Biochemist: The target is a ChrR-like cupin domain-containing protein from Myxococcia: MATYTSDKSYTAQTEDMPWACAPTAGISFKSLRFDPLTGAGAVLIHMTPNSVYPRHIAHGGMDLLVVDGSVTYIGSLVGRGGFIHVPPGTEHEPTSASGCVLYATFAGKVENLHNLWSPRAPAAG

The starting minibinder is: MSEKEKEEKREKEDIKLILKVEAKEEEVEKETDLDKKIKLVEEIVEMLQEGAKDYYNSFSIFIISKLAQYKAYLKKLKKEKAAQ

Modelled complex:
Amino acid sequence: MATYTSDKSYTAQTEDMPWACAPTAGISFKSLRFDPLTGAGAVLIHMTPNSVYPRHIAHGGMDLLVVDGSVTYIGSLVGRGGFIHVPPGTEHEPTSASGCVLYATFAGKVENLHNLWSPRAPAAG
Amino acid sequence: MSEKEKEEKREKEDIKLILKVEAKEEEVEKETDLDKKIKLVEEIVEMLQEGAKDYYNSFSIFIISKLAQYKAYLKKLKKEKAAQ
């Protein structure tokens, strides 16, 4: 099984991993690495066309690489191969008109602030 | 309770869940009997389903992703059993 919280080296073909749908329509995740003691980790994020990732704050910062499609961050359109650095404590709400797949790594907790996700929206299904 | 306090409480619950799941994952890795392995994985899925009812932070993202992975694994194991 991939995506264990193990500190050991491992490999995974991410195309063989299932997407996990978020409660917000248009957003799905694949968790690649997660440390429950610090909240640090790495994920793939899939955003469908015209979706918005709800406003959130990365307490340990976040680096993103656009794997496919494009994303708009602070008015800048960033396409495949593009890199985004989000400083620790920055609030952001990326959008994607075209849809995208993003690789994101974060050095601490990522907190959903409010919005369409609602504080504790029931899980779909 | 403030939104901050609610989030901290939920984080503690998520950490406990993740650690319990890790312990059970070790049991799955050691288990060689397919029927027993299926039962252990069913228990993991049930635990993760209860923890995945809400989404609000990176802990929740990990939990829902792990749930999806174990559901796929359970389906694979059940196919193996049916093919015996």

Structural biologist: All structures and binding changes here are computed predictions for each variant, not measurements.

Biochemist: What does Glu11→Leu/Phe59→Leu do to the binder?

Structural biologist: Glu11, in helix 1, forms a salt bridge with target Lys109; Phe59, in helix 3, rests against target Phe34, Pro36, Gly39 and Lys109. The pair is predicted to diminish binding. Leu11 has no steady partner and Leu59 reaches only Phe34, so the combined losses may be responsible.

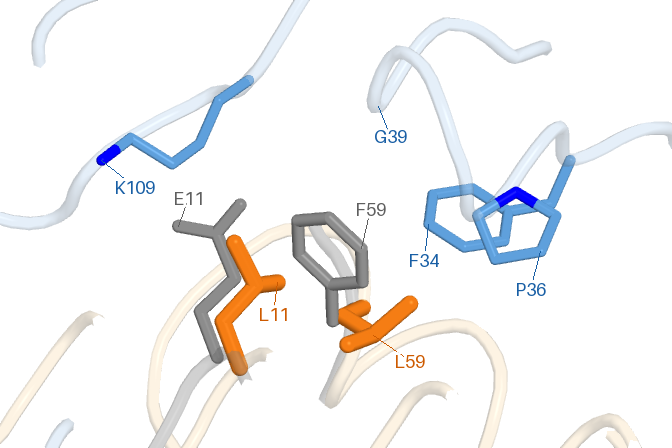
Phe59→Leu/Glu11→Leu by target Phe34, Pro36 and Lys109, with old side chains gray, new ones orange and target residues blue. Throughout, dashed lines are the polar contacts of just the one model drawn; some don't hold up in repeat predictions, and the text doesn't count them.

Biochemist: And Glu11→Lys/Asn57→Arg?

Structural biologist: Glu11 holds that bridge, while loop residue Asn57 grazes target Val110 and Glu111. Predicted binding diminishes. Neither replacement finds a partner, and binder Ser58 loses its hydrogen bonds and packing with Val110, a plausible cost.

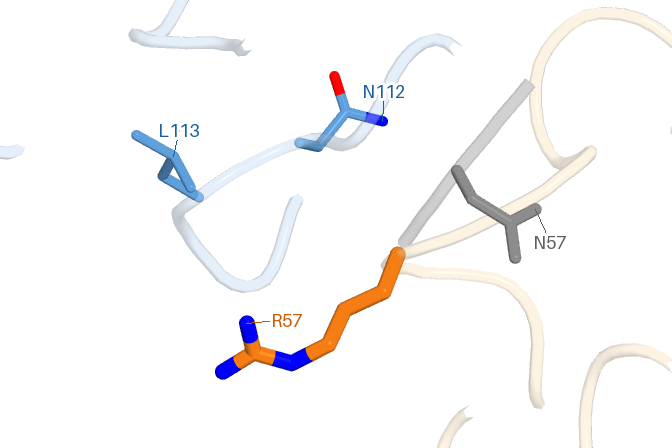
Asn57→Arg near target Asn112 and Leu113, with the old binder overlaid on the new pose.

Biochemist: What about Glu29→Asp/Phe59→Leu/Phe62→Leu?

Structural biologist: Glu29 brushes target Tyr4, and both phenylalanines lean on target Phe34. This step is predicted to diminish binding. Both leucines still reach Phe34, but binder Ile18 leaves it, suggesting looser packing there.

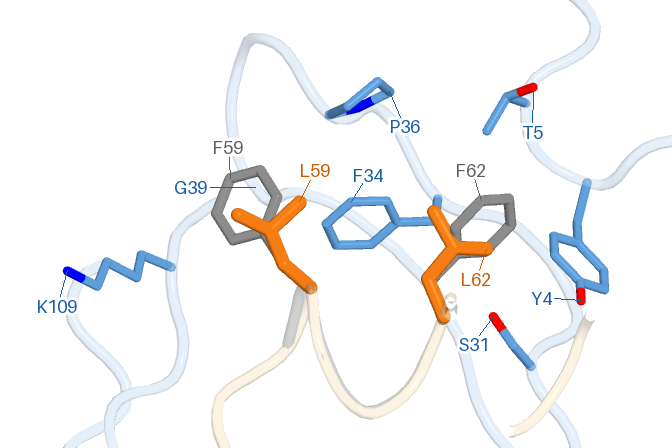
Phe59→Leu/Phe62→Leu around target Tyr4, Phe34 and Pro36.

Biochemist: Glu11→Ala/Glu25→Asp/Phe59→Tyr?

Structural biologist: Glu11 pairs with target Lys109, Phe59 covers the patch around target Phe34, and Glu25 has no steady contact. Predicted binding is essentially unchanged, so the incumbent stays. Tyr59 keeps most of the packing and hydrogen-bonds to target Pro36's backbone. Either that compensates for the lost salt bridge or the bridge matters little.

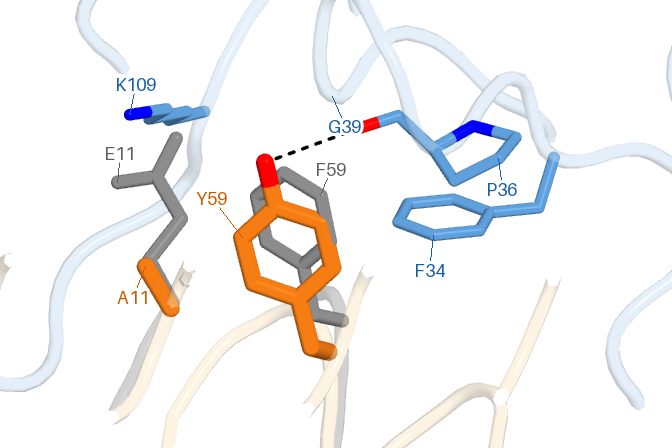
Phe59→Tyr/Glu11→Ala beside target Phe34, Pro36 and Lys109.

Biochemist: How does Glu11→Lys/Asp54→Leu/Phe62→Leu fare?

Structural biologist: Glu11 bridges to target Lys109, Phe62 touches target Phe34, and loop residue Asp54 is free. The model predicts diminished binding. Leu62 adds target Tyr4 and Thr5, but the bridge goes and binder Ile18 again leaves Phe34, perhaps outweighing the gain.

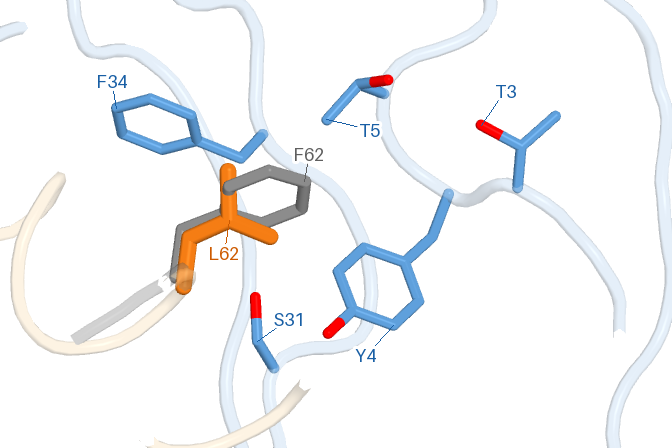
Phe62→Leu near target Tyr4, Thr5 and Phe34.

Biochemist: Glu22→Thr/Tyr55→Met/Tyr56→Ser?

Structural biologist: Glu22 hydrogen-bonds to target Thr5. In the loop, Tyr55 lies against target Pro23, Phe29 and Trp117, and Tyr56 bonds backbone to backbone with target Asn112. Binding is predicted to diminish. Ser56 keeps that bond, but Thr22 loses its own and Met55 touches only Pro23 and Leu116. Lost aromatic packing may contribute.

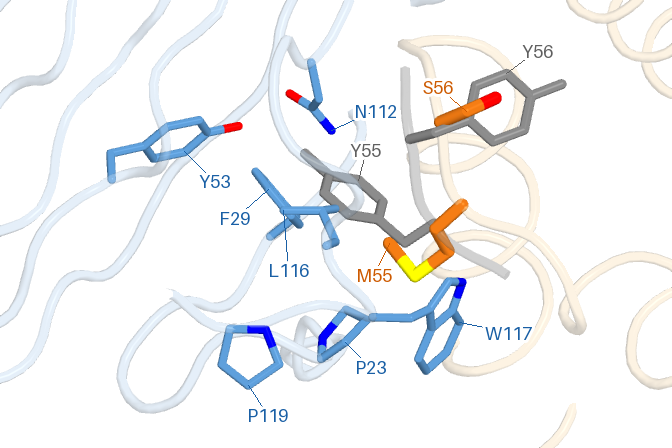
Tyr55→Met/Tyr56→Ser near target Pro23, Phe29, Asn112 and Trp117.

Biochemist: Next, Phe62→Thr/Ser65→Asn/Tyr70→Met?

Structural biologist: These helix 3 residues touch target Phe34, Ser31 and Met1 respectively, with Ser65 hydrogen-bonding to the backbone. The trio is predicted to diminish binding. Asn65 adds a bond to target Phe29's backbone, yet binder Ile64 leaves target Ala20. The larger side chain might disturb how the helix sits.

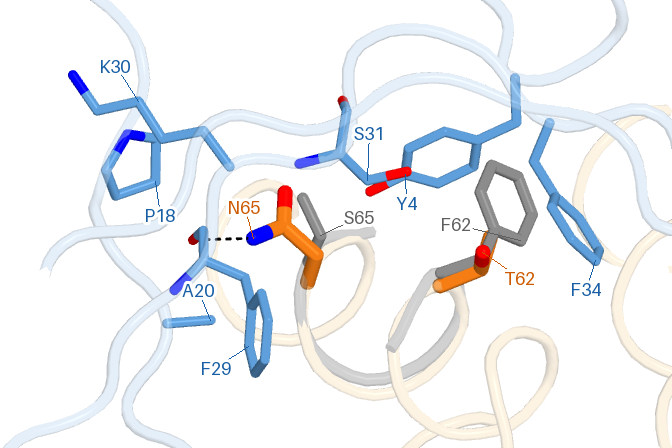
Ser65→Asn/Phe62→Thr by target Phe29, Ser31 and Phe34.

Biochemist: Glu22→Arg/Phe59→Leu/Phe62→Val?

Structural biologist: Glu22 bonds to target Thr5, and the rings flank target Phe34. Predicted binding holds level, and the incumbent remains. The pose shifts: binder Ser58 loses part of its hold on target Val110, while binder Leu19 gains target Pro36 and binder Gln69 bonds to target Ser31. These may cancel, and neither ring appears indispensable.

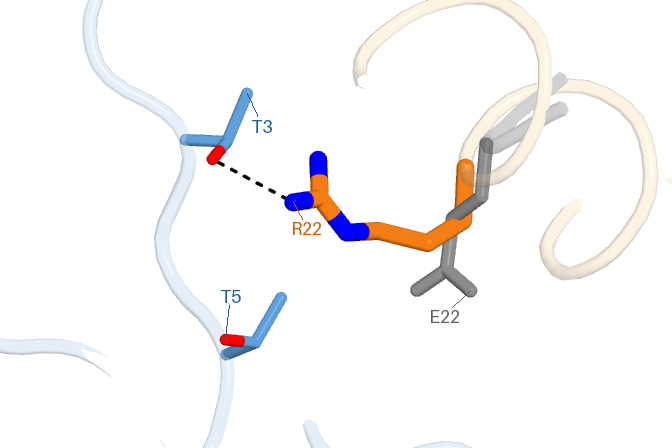
Glu22→Arg beside target Thr3 and Thr5.

Biochemist: What happens with Arg10→Asp/Ser58→Pro/Ser65→Trp?

Structural biologist: Arg10 has no steady partner. Ser58 packs against target Phe106 and Val110, hydrogen-bonding to the latter's backbone, and Ser65 bonds to target Ser31. This is predicted to diminish binding sharply. Both serines' bonds vanish, and although Trp65 spreads widely, binder Ile64 and Ala68 lose packing. Proline lacks both hydroxyl and backbone NH, and tryptophan probably crowds the helix.

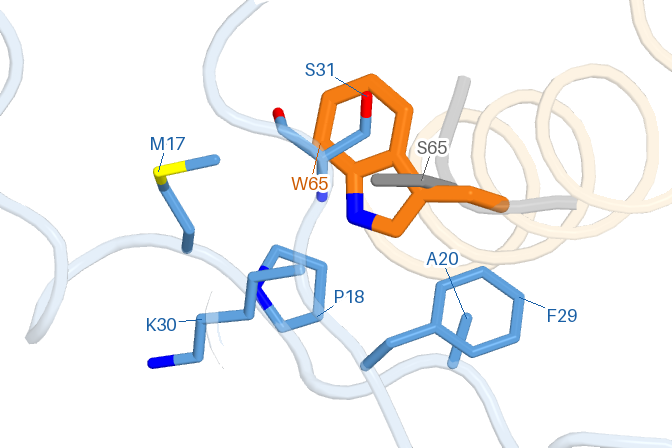
Ser65→Trp against target Met17, Ala20, Phe29 and Ser31.

Biochemist: Asp54→Thr/Phe62→His?

Structural biologist: Asp54 makes no steady contact, and Phe62 touches target Phe34. The pair is predicted to boost binding and becomes the incumbent. Thr54 meets target Trp117, while His62 keeps Phe34 and hydrogen-bonds to target Ser31. A polar ring plausibly suits a spot between an aromatic and a hydroxyl, though either edit could be responsible.

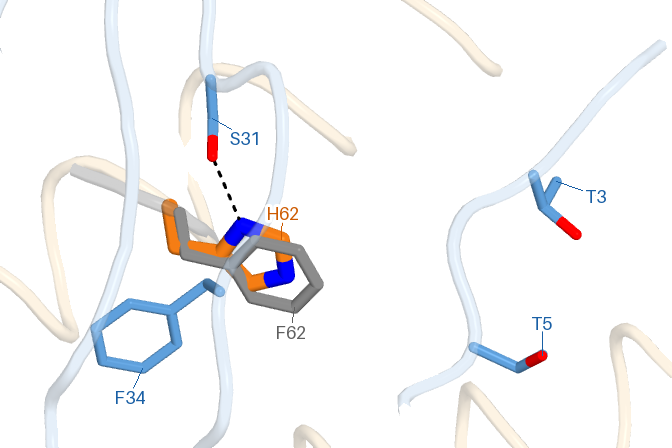
Phe62→His by target Ser31 and Phe34.

Biochemist: From there, Tyr56→Ser/His62→Ala/Tyr73→Leu?

Structural biologist: Tyr56 now rests on target Trp117, His62 links target Ser31 and Phe34, and Tyr73 covers target Met1. Predicted binding diminishes steeply. Ala62 keeps only Phe34, the other two largely disengage, and binder Ser58 loses its backbone-to-backbone bond with target Val110. Shrinking all three likely removes too much support.

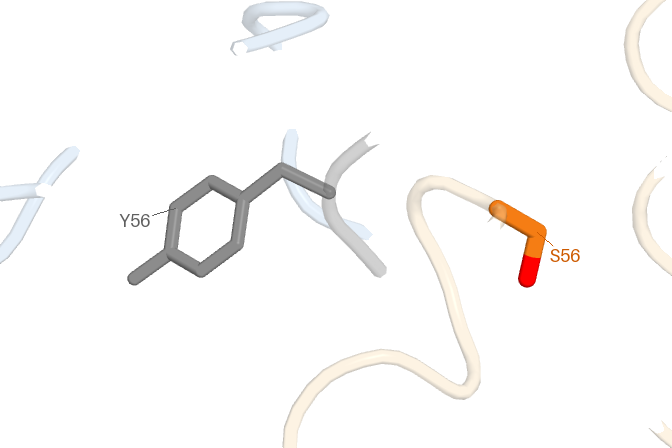
Tyr56→Ser, with the old binder overlaid on the new pose and no target residue close enough to draw.

Biochemist: Glu11→Asp/Tyr56→Leu/Ala72→Val?

Structural biologist: Glu11 pairs with target Lys109, Tyr56 touches target Trp117, and Ala72 skims target Pro18. A boost in binding is predicted, making this the incumbent. Asp11 keeps the bridge and binder Glu7 joins it. Leu56 settles against target Phe29, Pro54 and Asn112, and Val72 against Pro18. Closer hydrophobic packing and the extra charge pairing could both help.

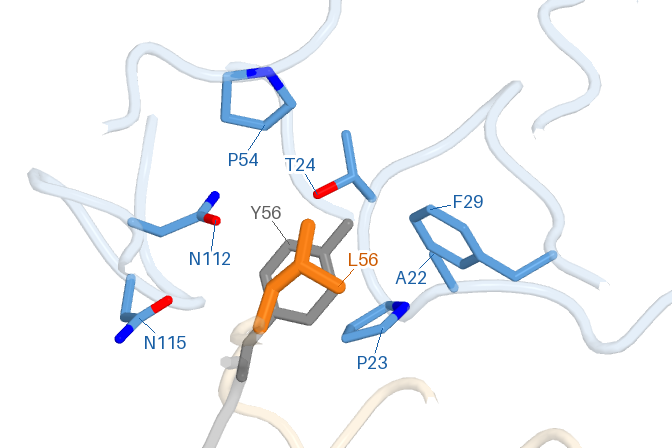
Tyr56→Leu among target Phe29, Pro54, Asn112 and Asn115.

Biochemist: Phe59→Ser/His62→Tyr?

Structural biologist: Phe59 touches target Phe34, Pro36 and Lys109; His62 bonds to target Ser31. Together the edits are predicted to diminish binding. Both replacements touch only Phe34, and Ser31 loses its bonds to binder positions 62 and 69. Tyrosine's hydroxyl probably sits too far out to replace histidine's nitrogen.

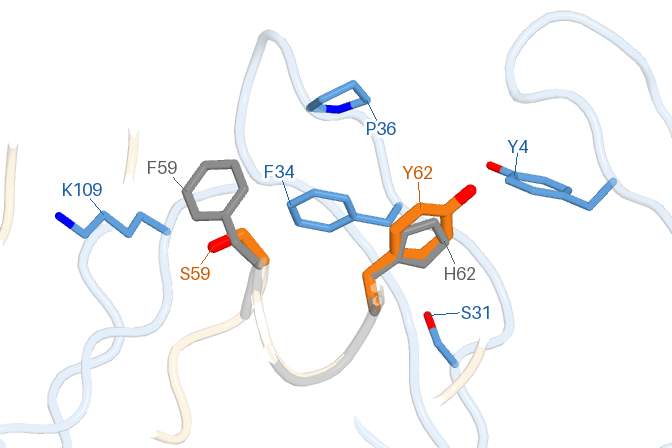
His62→Tyr/Phe59→Ser near target Ser31, Phe34 and Pro36.

Biochemist: And Tyr55→Trp/His62→Tyr/Gln69→Glu?

Structural biologist: Tyr55 now only brushes target Pro23 and Asn115. His62 and Gln69 both bond to target Ser31, with Gln69 also touching target Met1 and Pro18. Binding is expected to diminish. Trp55 packs extensively, including against target Phe29 and Tyr53, but both Ser31 bonds go and binder Ile15 and Ile18 lose packing. Those losses may outweigh the added surface.

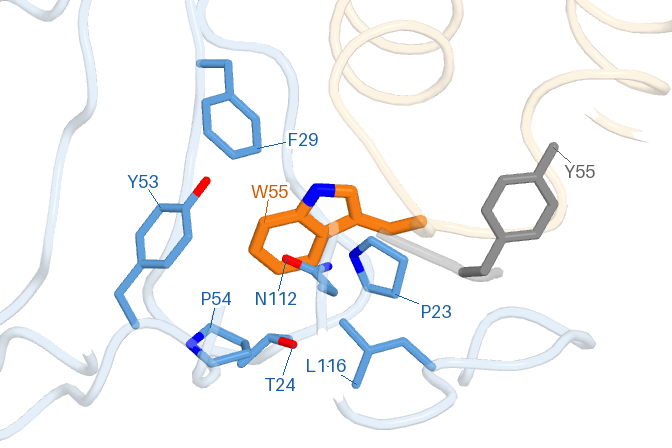
Tyr55→Trp among target Phe29, Tyr53, Asn112 and Leu116.

Biochemist: Glu7→Tyr/Leu56→Thr/Ile64→Met?

Structural biologist: Glu7 bridges to target Lys109, Leu56 sits against target Phe29, Pro54 and Asn112, and Ile64 touches target Ala20. The step is predicted to diminish binding greatly. The pose moves, Tyr7 and Met64 make only glancing contact, and Thr56 leaves Phe29 and Pro54 despite bonding to Asn112. Losing hydrophobic contacts and a charge pair together is the likely cost.

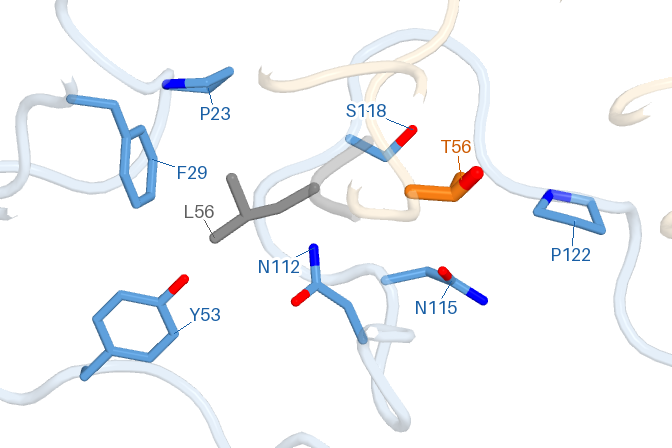
Leu56→Thr near target Phe29, Asn112 and Asn115.

Biochemist: Glu22→Met/Phe59→Tyr/Ala68→Ile?

Structural biologist: Glu22 now grazes target Phe34 and Pro36, Phe59 covers both, and Ala68 touches target Pro18 and Ala20. No real change in binding is predicted, so the incumbent stands. Met22 gains Pro36 as Tyr59 loses it, and Ile68 keeps alanine's partners while binder Ile64 leaves Ala20. It looks like an even trade.

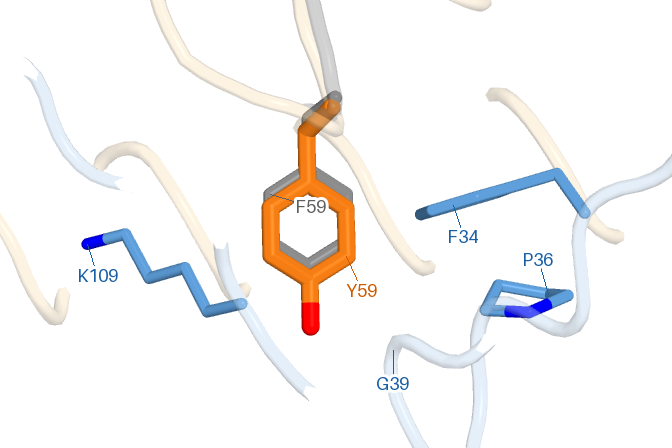
Phe59→Tyr by target Phe34, Pro36 and Lys109.

Biochemist: Asp11→Trp/Tyr55→Leu/Ile61→Phe?

Structural biologist: Asp11 pairs with target Lys109, Tyr55 skims target Pro23, and Ile61 rests on target Phe29. Predicted binding diminishes drastically. Trp11 packs around target Phe34, Leu55 meets target Trp117, and Phe61 extends to target Val43 and Phe106. However, the pose shifts, both Lys109 bridges break, and binder Ile15 and Ile18 lose packing. The added bulk may push the binder out of place.

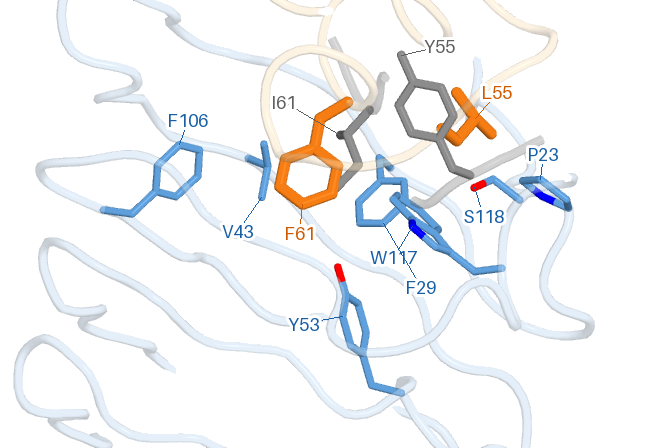
Ile61→Phe/Tyr55→Leu near target Phe29, Val43, Phe106 and Trp117.

Biochemist: Lys6→Glu/Phe59→Ala/Gln69→Glu?

Structural biologist: Lys6 has no steady contact. Phe59 touches target Phe34, Pro36 and Lys109, while Gln69 touches target Met1 and Pro18 and bonds to target Ser31. This is predicted to boost binding and becomes the incumbent. Glu6 stays free, Ala59 keeps only Phe34, and Glu69 drops the Ser31 bond. Binder Tyr55 regains target Pro23 and Leu56 bonds to target Asn112, but the contacts don't clearly explain the gain.

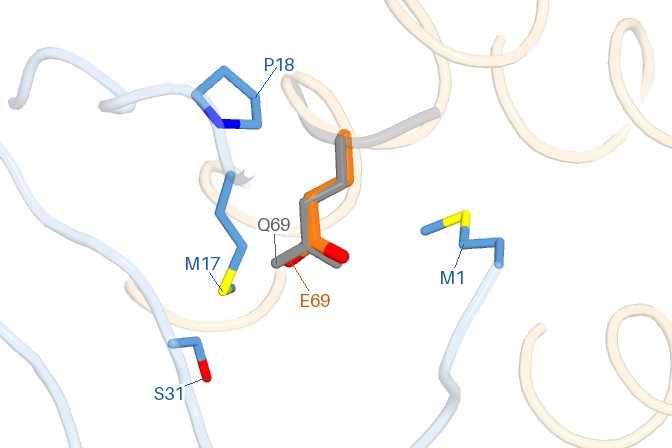
Gln69→Glu near target Met1, Pro18 and Ser31.

Biochemist: Glu3→His/Glu69→Asn?

Structural biologist: Glu3 brushes target Asn115, and Glu69 touches target Met1 and Pro18. Predicted binding stays about the same, and the incumbent is kept. Asn69 retains only Met1 and binder Leu56 loses its bonds to target Asn112, perhaps offset by binder Glu7 bridging to target Lys109 again.

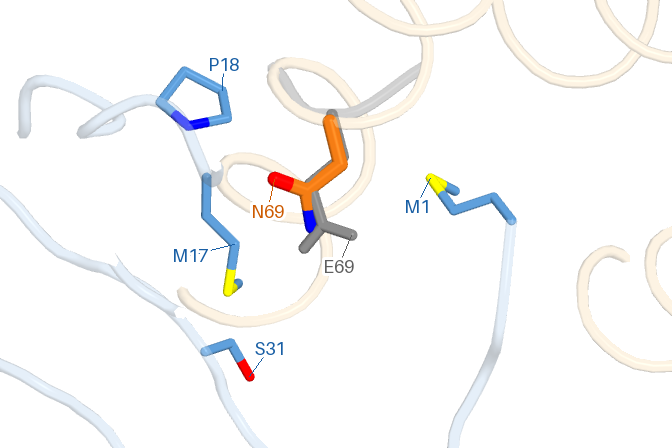
Glu69→Asn near target Met1 and Pro18.

Biochemist: Which design is best overall?

Structural biologist: The one carrying Lys6→Glu/Glu11→Asp/Asp54→Thr/Tyr56→Leu/Phe59→Ala/Phe62→His/Gln69→Glu/Ala72→Val. It is predicted to bind far better than the start, with a confidently modelled interface: MSEKEEEEKRDKEDIKLILKVEAKEEEVEKETDLDKKIKLVEEIVEMLQEGAKTYLNSASIHIISKLAEYKVYLKKLKKEKAAQ

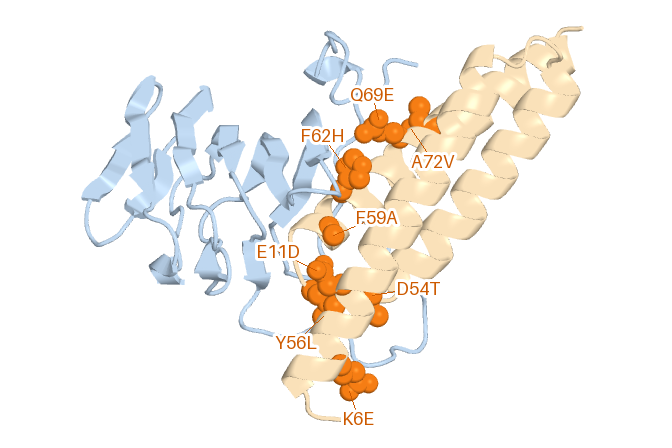
The final complex, with target pale blue, binder pale orange and changed side chains as orange spheres.

Biochemist: So what does this target want?

Structural biologist: Edits always came in groups, so individual credit is uncertain. The predictions favor a closely seated helix 3, with small serines at binder positions 58 and 65 bonding to the backbone of target Val110 and Ser31, and His62 spanning target Ser31 and Phe34. Moderate hydrophobic side chains fill in: Ile61 on target Phe29, Ile64 and Ala68 on target Ala20, and Val72 on target Pro18. Binder Tyr70 and Tyr73 cover target Met1.

In the binder's loop, they favor Tyr55 against target Pro23 and Leu56 with its backbone bonded to target Asn112. In helix 1, Ile15, Ile18 and Leu19 cover the target's Phe34 and Pro36 patch. Position 59 needs no ring, and the salt bridge to target Lys109 appears optional.

They disfavor combinations with proline at binder position 58, bulk at 61 or 65, lysine or tryptophan at 11, small polar residues at 56, or replacements for His62 that lose its hydrogen bond. Extra contacts seem to help little when they unseat existing ones.